Q: The target is bacterial adenosylcobinamide kinase: MKRGKFYFIFGGARSGKSSFAEKLASSLGGRVTYIATAEALDEEMVARIKEHQKRRPASWKTIEEPYRVAELLEEIGQEEGVILVDCLTLLLTNLYYKEASEQESSICLNHVLSEIKRLAKAAKECRADVLIVSNEVGLGVVPDYPDGRIFRDLTGWANQIMTAEADKAYFLISGMPLDIKALRADPEV

The starting minibinder is: MSTAEAFGRVAFAEDPEFLELFLKFLKKVPEKKHAQFFQYAIFIFNHEDDVEEMLRNFAEQILRR

In silico complex, binder last:
Amino acid sequence: MKRGKFYFIFGGARSGKSSFAEKLASSLGGRVTYIATAEALDEEMVARIKEHQKRRPASWKTIEEPYRVAELLEEIGQEEGVILVDCLTLLLTNLYYKEASEQESSICLNHVLSEIKRLAKAAKECRADVLIVSNEVGLGVVPDYPDGRIFRDLTGWANQIMTAEADKAYFLISGMPLDIKALRADPEV
Amino acid sequence: MSTAEAFGRVAFAEDPEFLELFLKFLKKVPEKKHAQFFQYAIFIFNHEDDVEEMLRNFAEQILRR
């Protein structure tokens, strides 16, 4: 037995992606480690993260890691179990804002995407089953502003990196998960 | 407009009521704290139904100190 499965779960607002990810994590069996990527920058945020922890099963362990998620998976993913990363969207935001204060935006995007590629590889190579949750933001109105296009493009590219490496990629529509890798067209035979 | 406003207009486009609240409270937040406010807004967007109270409380907390 070499590795667990990597599940990528994404969708729009009120799509049911978080609920599905939690149900899937519970159904896989074993110990669930929930990785919260929200950065607890003040006492209100700490209280909200703790309140959301109470909504999850008491047996789940919560780790807060807003930046070094790939390294964390490399460390804790060597044992059988389930790891649920919630969420990629916040991780992208955290990494982007950290980098943007120091560098040109094009350099920031490359560095963020390089970290996302490391994360996808780590998730694929874990002995644990790994679930990563993300937002879909590319199906709406095209943004009028350069920074809006940056966010849409970054999120879209990150989601492509994840789907490429995931064993299953579930797109949530109205609470219904679609296995988009099972449905994909192959442009080359 | 700030980066956080631009990101919010993309991230929250599917929920006009949430976007309106986000933009309303973002105007009260100092620009150097916009990244923190956007991070909090994403968390609320993905995890909570009582968004106005939570966004108001966080914006007011930032303003206090």
């Amino acid at each position: 037995m070499k590795r667990g499965k990597f599940y990528f779960i994404f969708g729009g607002a009120r799509s049911g992606k978080s609920s599905f990810a939690e149900k899937l994590a519970s159904s896989l069996g074993g110990r669930v480690t929930y990785i919260a990527t929200a950065e607890a920058l003040d006492e209100e945020m700490v209280a909200r993260i703790k309140e959301h922890q109470k909504r999850r099963p008491a047996s789940w362990k919560t780790i807060e890691e807003p930046y070094r998620v790939a390294e964390l998976l490399e460390e804790i993913g060597q044992e059988e179990g389930v790891i649920l990363v919630d969420c990629l969207t916040l991780l992208l935001t955290n990494l982007y804002y950290k980098e943007a204060s120091e560098q040109e935006s094009s350099i920031c995007l490359n560095h963020v995407l390089s970290e996302i590629k490391r994360l996808a590889k780590a998730a694929k190579e874990c002995r644990a089953d790994v679930l990563i949750v993300s937002n879909e933001v590319g199906l709406g109105v095209v943004p009028d502003y350069p920074d809006g296009r940056i966010f849409r493009d970054l999120t879209g590219w990150a989601n492509q990196i994840m789907t490429a490496e995931a064993d299953k990629a579930y797109f949530l529509i109205s609470g219904m998960p679609l296995d988009i890798k099972a449905l994909r067209a192959d442009p080359e035979v | 407009m700030s980066t956080a406003e631009a990101f919010g207009r993309v991230a929250f486009a599917e929920d006009p009521e949430f976007l309106e609240l986000f933009l309303k409270f973002l105007k009260k937040v100092p620009e150097k704290k916009h990244a923190q406010f956007f991070q909090y807004a994403i968390f609320i967007f993905n995890h909570e139904d009582d968004v106005e109270e939570m966004l108001r409380n966080f914006a007011e907390q930032i303003l206090r100190r």

All structures and outcomes here are computed predictions about the interface, not measurements.

The first variant combines p.Ala6Arg, p.Asp15Leu and p.Gln39Asp. Binder Ala6 rests against target Asp147, binder Asp15 forms a salt bridge with target Arg14, and binder Gln39 grazes target Glu39, Leu41, Leu90 and Asn94. What happens?

A: It scores far below the start, which remains the parent. No reliable bound arrangement emerges. Losing the salt bridge or placing an acid near target Glu39 could hurt, but the three effects cannot be separated.

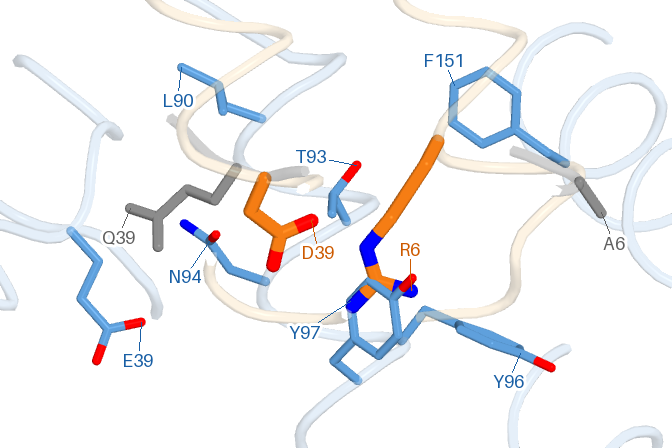
Mutations p.Gln39Asp and p.Ala6Arg are overlaid on the parent's pose near target Glu39, Asn94, Tyr97 and Phe151, with old side chains gray, new ones orange and target residues blue. The close-ups each come from a single predicted structure, whose polar contacts are dashed; the text goes by what most predictions agree on, which may be fewer bonds.

Q: Binder Glu14, in a loop, hydrogen-bonds to the backbone of target Ala13. What does p.Glu14Gln do?

A: Predicted affinity is about the same, so the parent stays. Glutamine keeps that bond, which apparently needs no negative charge.

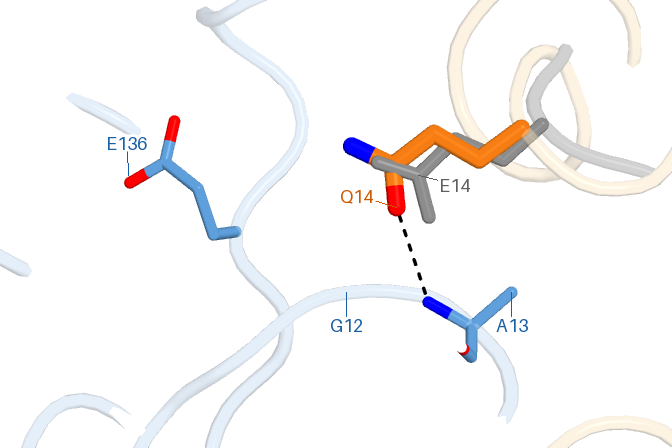
Mutation p.Glu14Gln is shown with target Gly12, Ala13 and Glu136.

Q: And p.Ile42Lys, where the binder's third helix leans on target Leu90?

A: It is predicted to bind far more weakly and is dropped. The binder has no dependable placement, plausibly because burying a charge against leucine is costly.

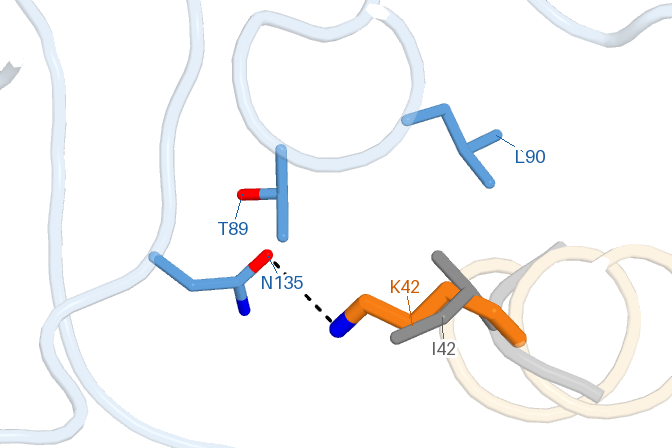
Mutation p.Ile42Lys appears beside target Thr89, Leu90 and Asn135.

Q: Met54, in the binder's fourth helix, lies against target Arg48. How does p.Met54Ala fare?

A: It scores above the parent and replaces it. Alanine only brushes Arg48, so its contacts do not explain the gain. The longer methionine may crowd this spot.

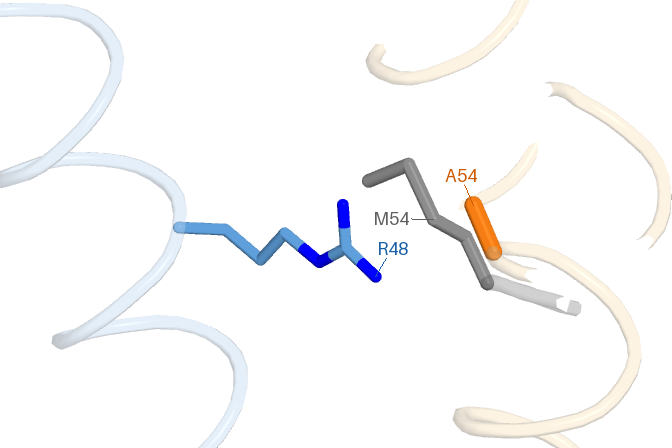
Mutation p.Met54Ala is drawn with target Arg48.

Q: In this parent, Gln39 on the third helix hydrogen-bonds to target Asn94. What about p.Gln39Lys?

A: Predicted affinity is higher, and the mutation is carried forward. Lysine forms a salt bridge with target Glu39 and lies along target Thr93, Asn94 and Tyr97. Its long chain and positive tip probably suit a surface with an acid at its edge.

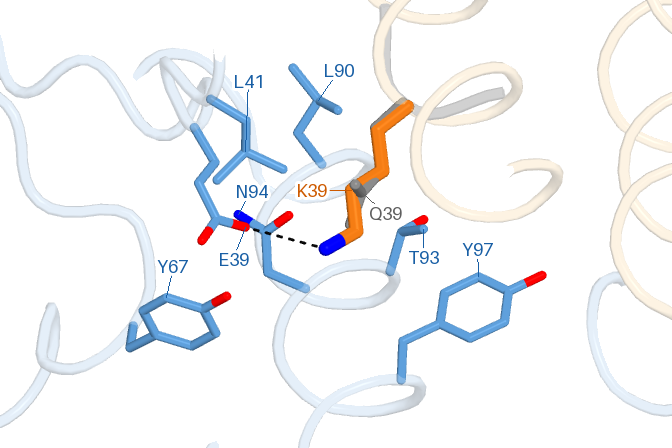
Mutation p.Gln39Lys sits among target Glu39, Thr93, Asn94 and Tyr97.

Q: Next come p.Ala6Ile, p.Phe7Glu and p.Glu48Gly. In the binder's first helix, Ala6 touches target Tyr145 and Asp147, while Phe7 nestles among target Tyr96, Tyr97, Asp147, Ile150 and Phe151. Binder loop residue Glu48 pairs with target Arg48 and hydrogen-bonds to target His52. What is the result?

A: The variant is far inferior by the score and is set aside. Isoleucine adds contact with target Gly148, but binder Glu7 has only target Phe151 and a hydrogen bond to Tyr97, and binder Gly48 and Thr3 lose their contacts. A charge in the aromatic patch and the broken salt bridge to Arg48 are both plausible causes.

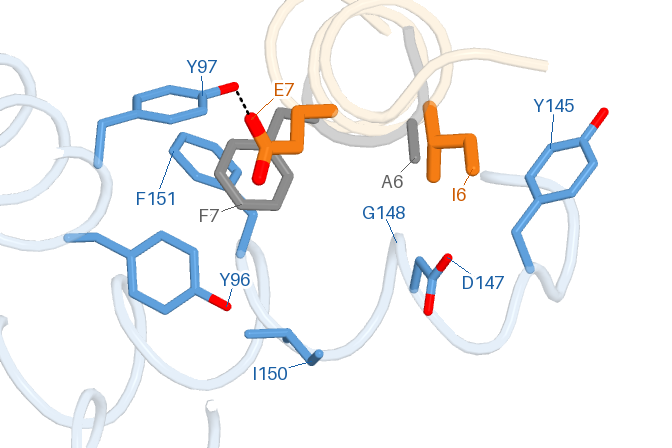
Mutations p.Phe7Glu and p.Ala6Ile face target Tyr96, Tyr97, Tyr145 and Phe151.

Q: What of p.Ala4Met, p.Phe7Arg and p.Arg65Lys? Binder Ala4 skims target Tyr97, binder Phe7 occupies that aromatic patch, and the binder's terminal Arg65 has no consistent partner.

A: Predicted binding is much weaker, and the parent stands. Methionine meets target Tyr97, and lysine grazes target Leu41. Binder Arg7 hydrogen-bonds to target Tyr96 and Tyr97 and forms a salt bridge with Asp147, but misses Ile150. Polar bonds may be a poor substitute for a buried ring, though that mutation is not isolated.

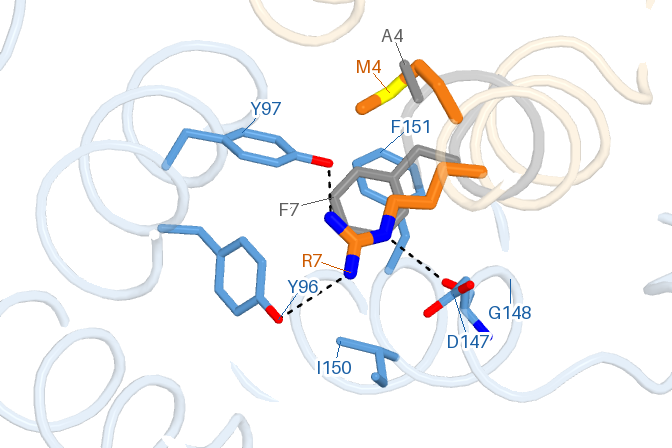
Mutations p.Phe7Arg and p.Ala4Met appear with target Tyr96, Tyr97, Asp147 and Ile150.

Q: Tyr40, on the binder's third helix, contacts target Met45. Does p.Tyr40His matter?

A: It scores about level with the parent and is not kept. Histidine still touches Met45 and adds a hydrogen bond to target Asp42, while binder Ala6 and Glu14 lose some packing. These changes may offset each other.

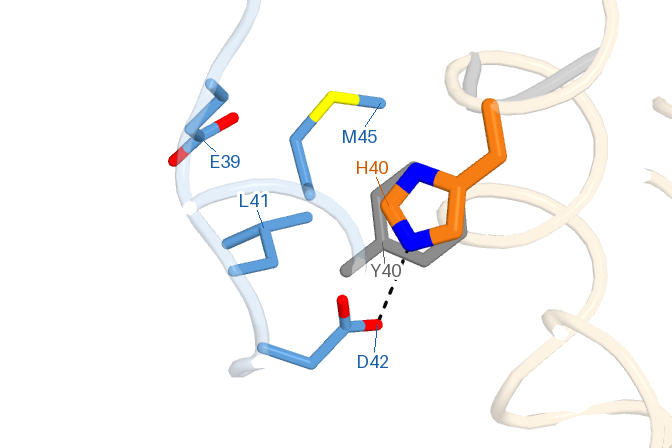
Mutation p.Tyr40His is shown near target Asp42 and Met45.

Q: On the same helix, binder Asn46 hydrogen-bonds to target Lys17 and Asn135. What follows from p.Asn46Val?

A: Predicted affinity is far lower, so asparagine stays. Valine makes only glancing contact with target Ser18, Cys87 and Asn135. Its side chain cannot form hydrogen bonds, which probably leaves this polar site unsatisfied.

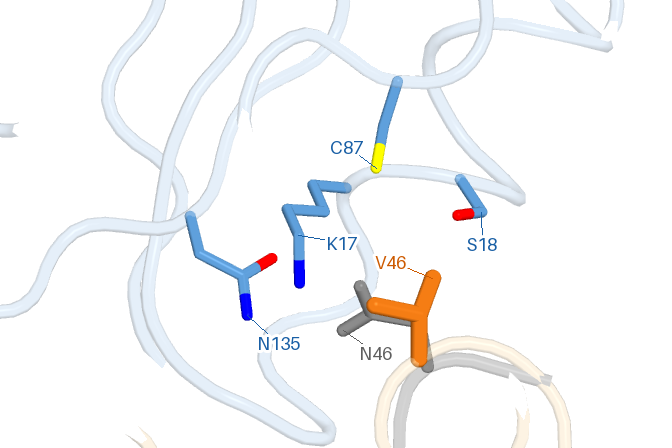
Mutation p.Asn46Val lies beside target Lys17, Ser18, Cys87 and Asn135.

Q: Consider p.Gln36Leu, p.Lys39Ser and p.Phe43Glu, all in that helix. Binder Gln36 touches target Leu41 and hydrogen-bonds to Asp42, binder Lys39 pairs with target Glu39, and binder Phe43 sits among target Ala38, Met45, Arg48, Ile49, His52 and Leu90. How do they compare?

A: Together they score far below the parent and are discarded. Leucine retains target Leu41, serine loses the salt bridge, and glutamate reaches only target His52. Vacating a largely hydrophobic pocket and giving up the favorable lysine probably both contribute.

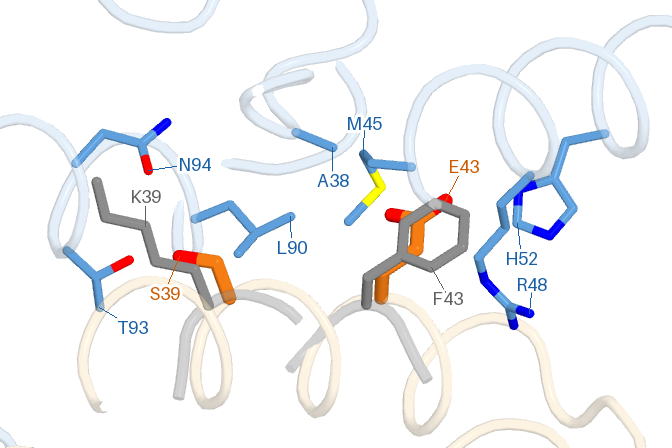
Mutations p.Phe43Glu and p.Lys39Ser are drawn with target Met45, His52, Leu90 and Asn94.

Q: What about p.Ala6Gly, which removes the binder methyl group touching target Tyr145 and Asp147?

A: Predicted affinity hardly moves, and the parent is unchanged. Glycine just skims target Asp147 and Gly148, suggesting that the methyl group contributes little.

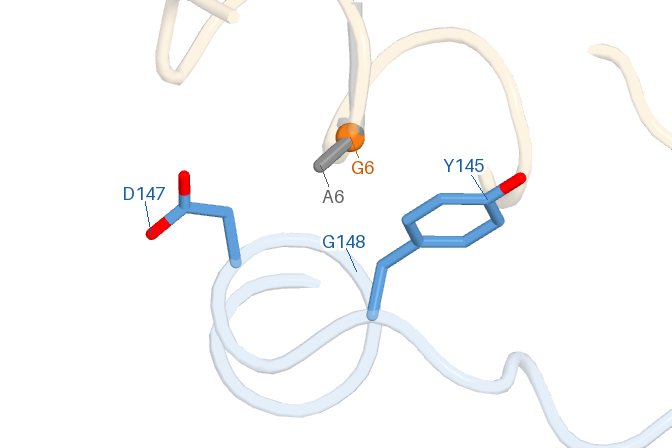
Mutation p.Ala6Gly appears near target Tyr145, Asp147 and Gly148.

Q: Ala11, in the binder's first helix, meets target Phe151. How does p.Ala11Trp do?

A: It is predicted to bind much more weakly, so alanine stays. Tryptophan keeps Phe151 and reaches target Thr89 and Asn135, but binder Asn46 loses its bond to target Lys17, and binder Phe7 leaves target Ile150. The bulky ring seems to displace neighboring contacts.

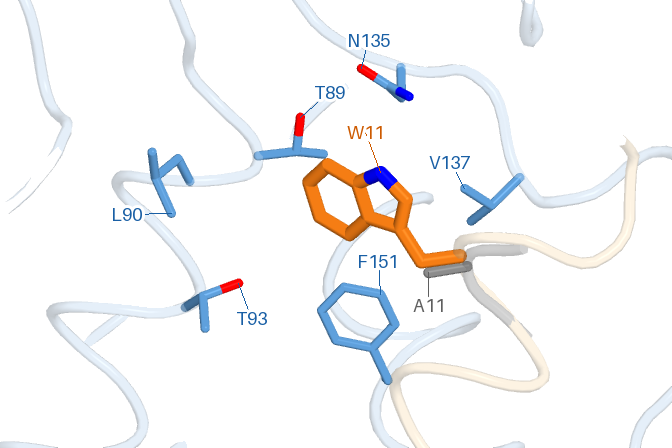
Mutation p.Ala11Trp is shown among target Thr89, Asn135 and Phe151.

Q: Take p.Arg9Ser, p.Tyr40Phe and p.Phe45Ile, at binder positions touching target Tyr145, Met45 and Ala13, respectively. What changes?

A: By the score, very little, and the parent remains. Each replacement keeps its partner, with serine adding target Pro143 and phenylalanine adding target Glu44 and Arg48, while some contacts elsewhere lapse. These positions appear tolerant, although opposing effects could cancel.

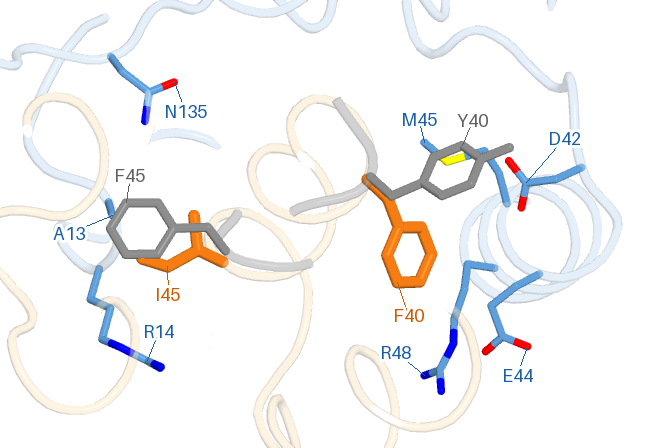
Mutations p.Tyr40Phe and p.Phe45Ile appear with target Ala13, Glu44, Met45 and Arg48.

Q: And p.Tyr40Asp, p.Gln61Ser and p.Arg65Gln? Binder Tyr40 rests on target Met45, Gln61 in the binder's fourth helix touches target Asp42 and Glu44, and binder Arg65 lacks a stable contact.

A: This variant is superior by the score and becomes the parent. Glutamine hydrogen-bonds to the backbone of target Leu41, serine only brushes the target's acidic stretch from Asp42 to Glu44, and binder Asn57 gains contact with Glu44. The new aspartate sits near target Asp42, where like charges should repel. The contacts therefore explain the gain only partly, and no single mutation can take the credit.

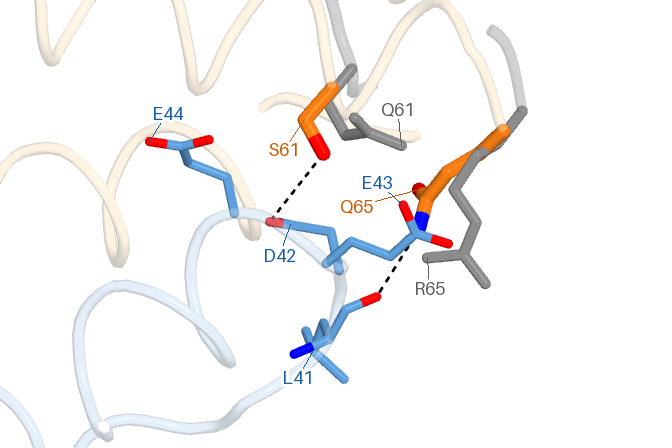
Mutations p.Gln61Ser and p.Arg65Gln face target Leu41, Asp42, Glu43 and Glu44.

Q: Binder Met1 lies against target Tyr145 and hydrogen-bonds to it through its own backbone. What does p.Met1Val do?

A: Predicted binding is essentially unchanged, and methionine stays. Valine touches Tyr145 without the hydrogen bond, so that bond seems dispensable.

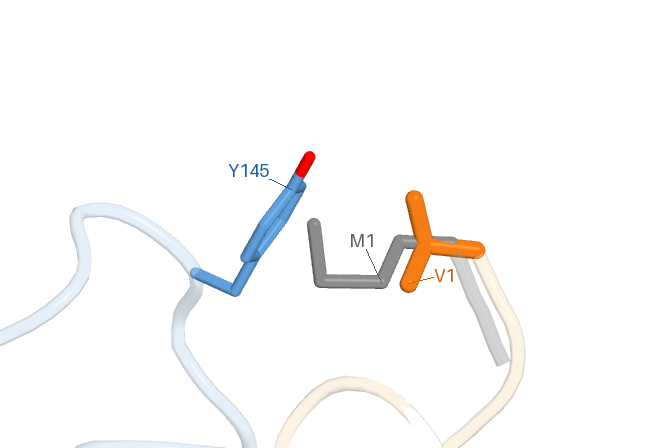
Mutation p.Met1Val is drawn beside target Tyr145.

Q: How about p.Thr3Trp, p.Glu14His and p.Phe58Tyr? Binder Thr3 touches target Tyr97 and hydrogen-bonds to Asp147, binder Glu14 contacts target Gly12 and Ala13, and Phe58 in the binder's fourth helix covers target Glu44, Met45 and Arg48.

A: Predicted affinity is much lower, and none is kept. Tryptophan retains only target Tyr97, histidine has no lasting contact, and tyrosine trades target Arg48 for Asp42. Binder Lys39 also loses its salt bridge. Any of these losses could contribute.

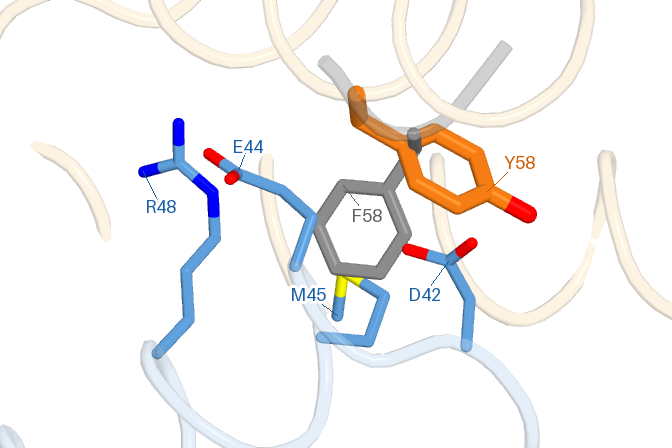
Mutation p.Phe58Tyr is shown with target Asp42, Glu44, Met45 and Arg48.

Q: Which design is best overall?

A: The one carrying p.Met54Ala, p.Gln39Lys, p.Tyr40Asp, p.Gln61Ser and p.Arg65Gln. It scores far above the start, and its interface is predicted with confidence.

Its sequence is: MSTAEAFGRVAFAEDPEFLELFLKFLKKVPEKKHAQFFKDAIFIFNHEDDVEEALRNFAESILRQ

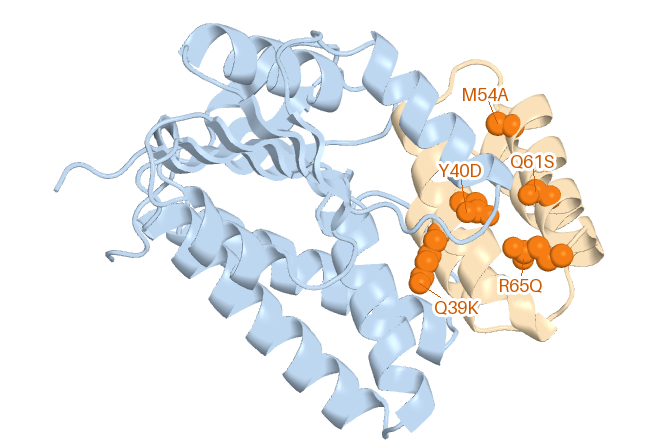
The whole final complex shows the target in pale blue, the binder in pale orange and side chains that differ from the start as orange spheres.

Q: What does this target want from a binder?

A: The predictions favor hydrophobic anchors: binder Phe7 against target Tyr96, Tyr97 and Phe151, binder Ile42 on target Leu90, and binder Phe43 beside target Met45 and His52. The evidence for both phenylalanines comes from combined mutations.

Around these, they favor matched polar groups, especially binder Lys39 pairing with target Glu39 and binder Asn46 bonding to target Lys17 and Asn135. The salt bridges from binder Asp15 and Glu48 may help too. Small side chains suit binder positions 11 and 54, while positions 1, 9, 40 and 45 appear more permissive.

The predictions argue against charges at the hydrophobic anchors, a bulky ring at binder position 11 and a nonpolar replacement for binder Asn46. They also caution against adding contacts at the expense of those already holding the interface together.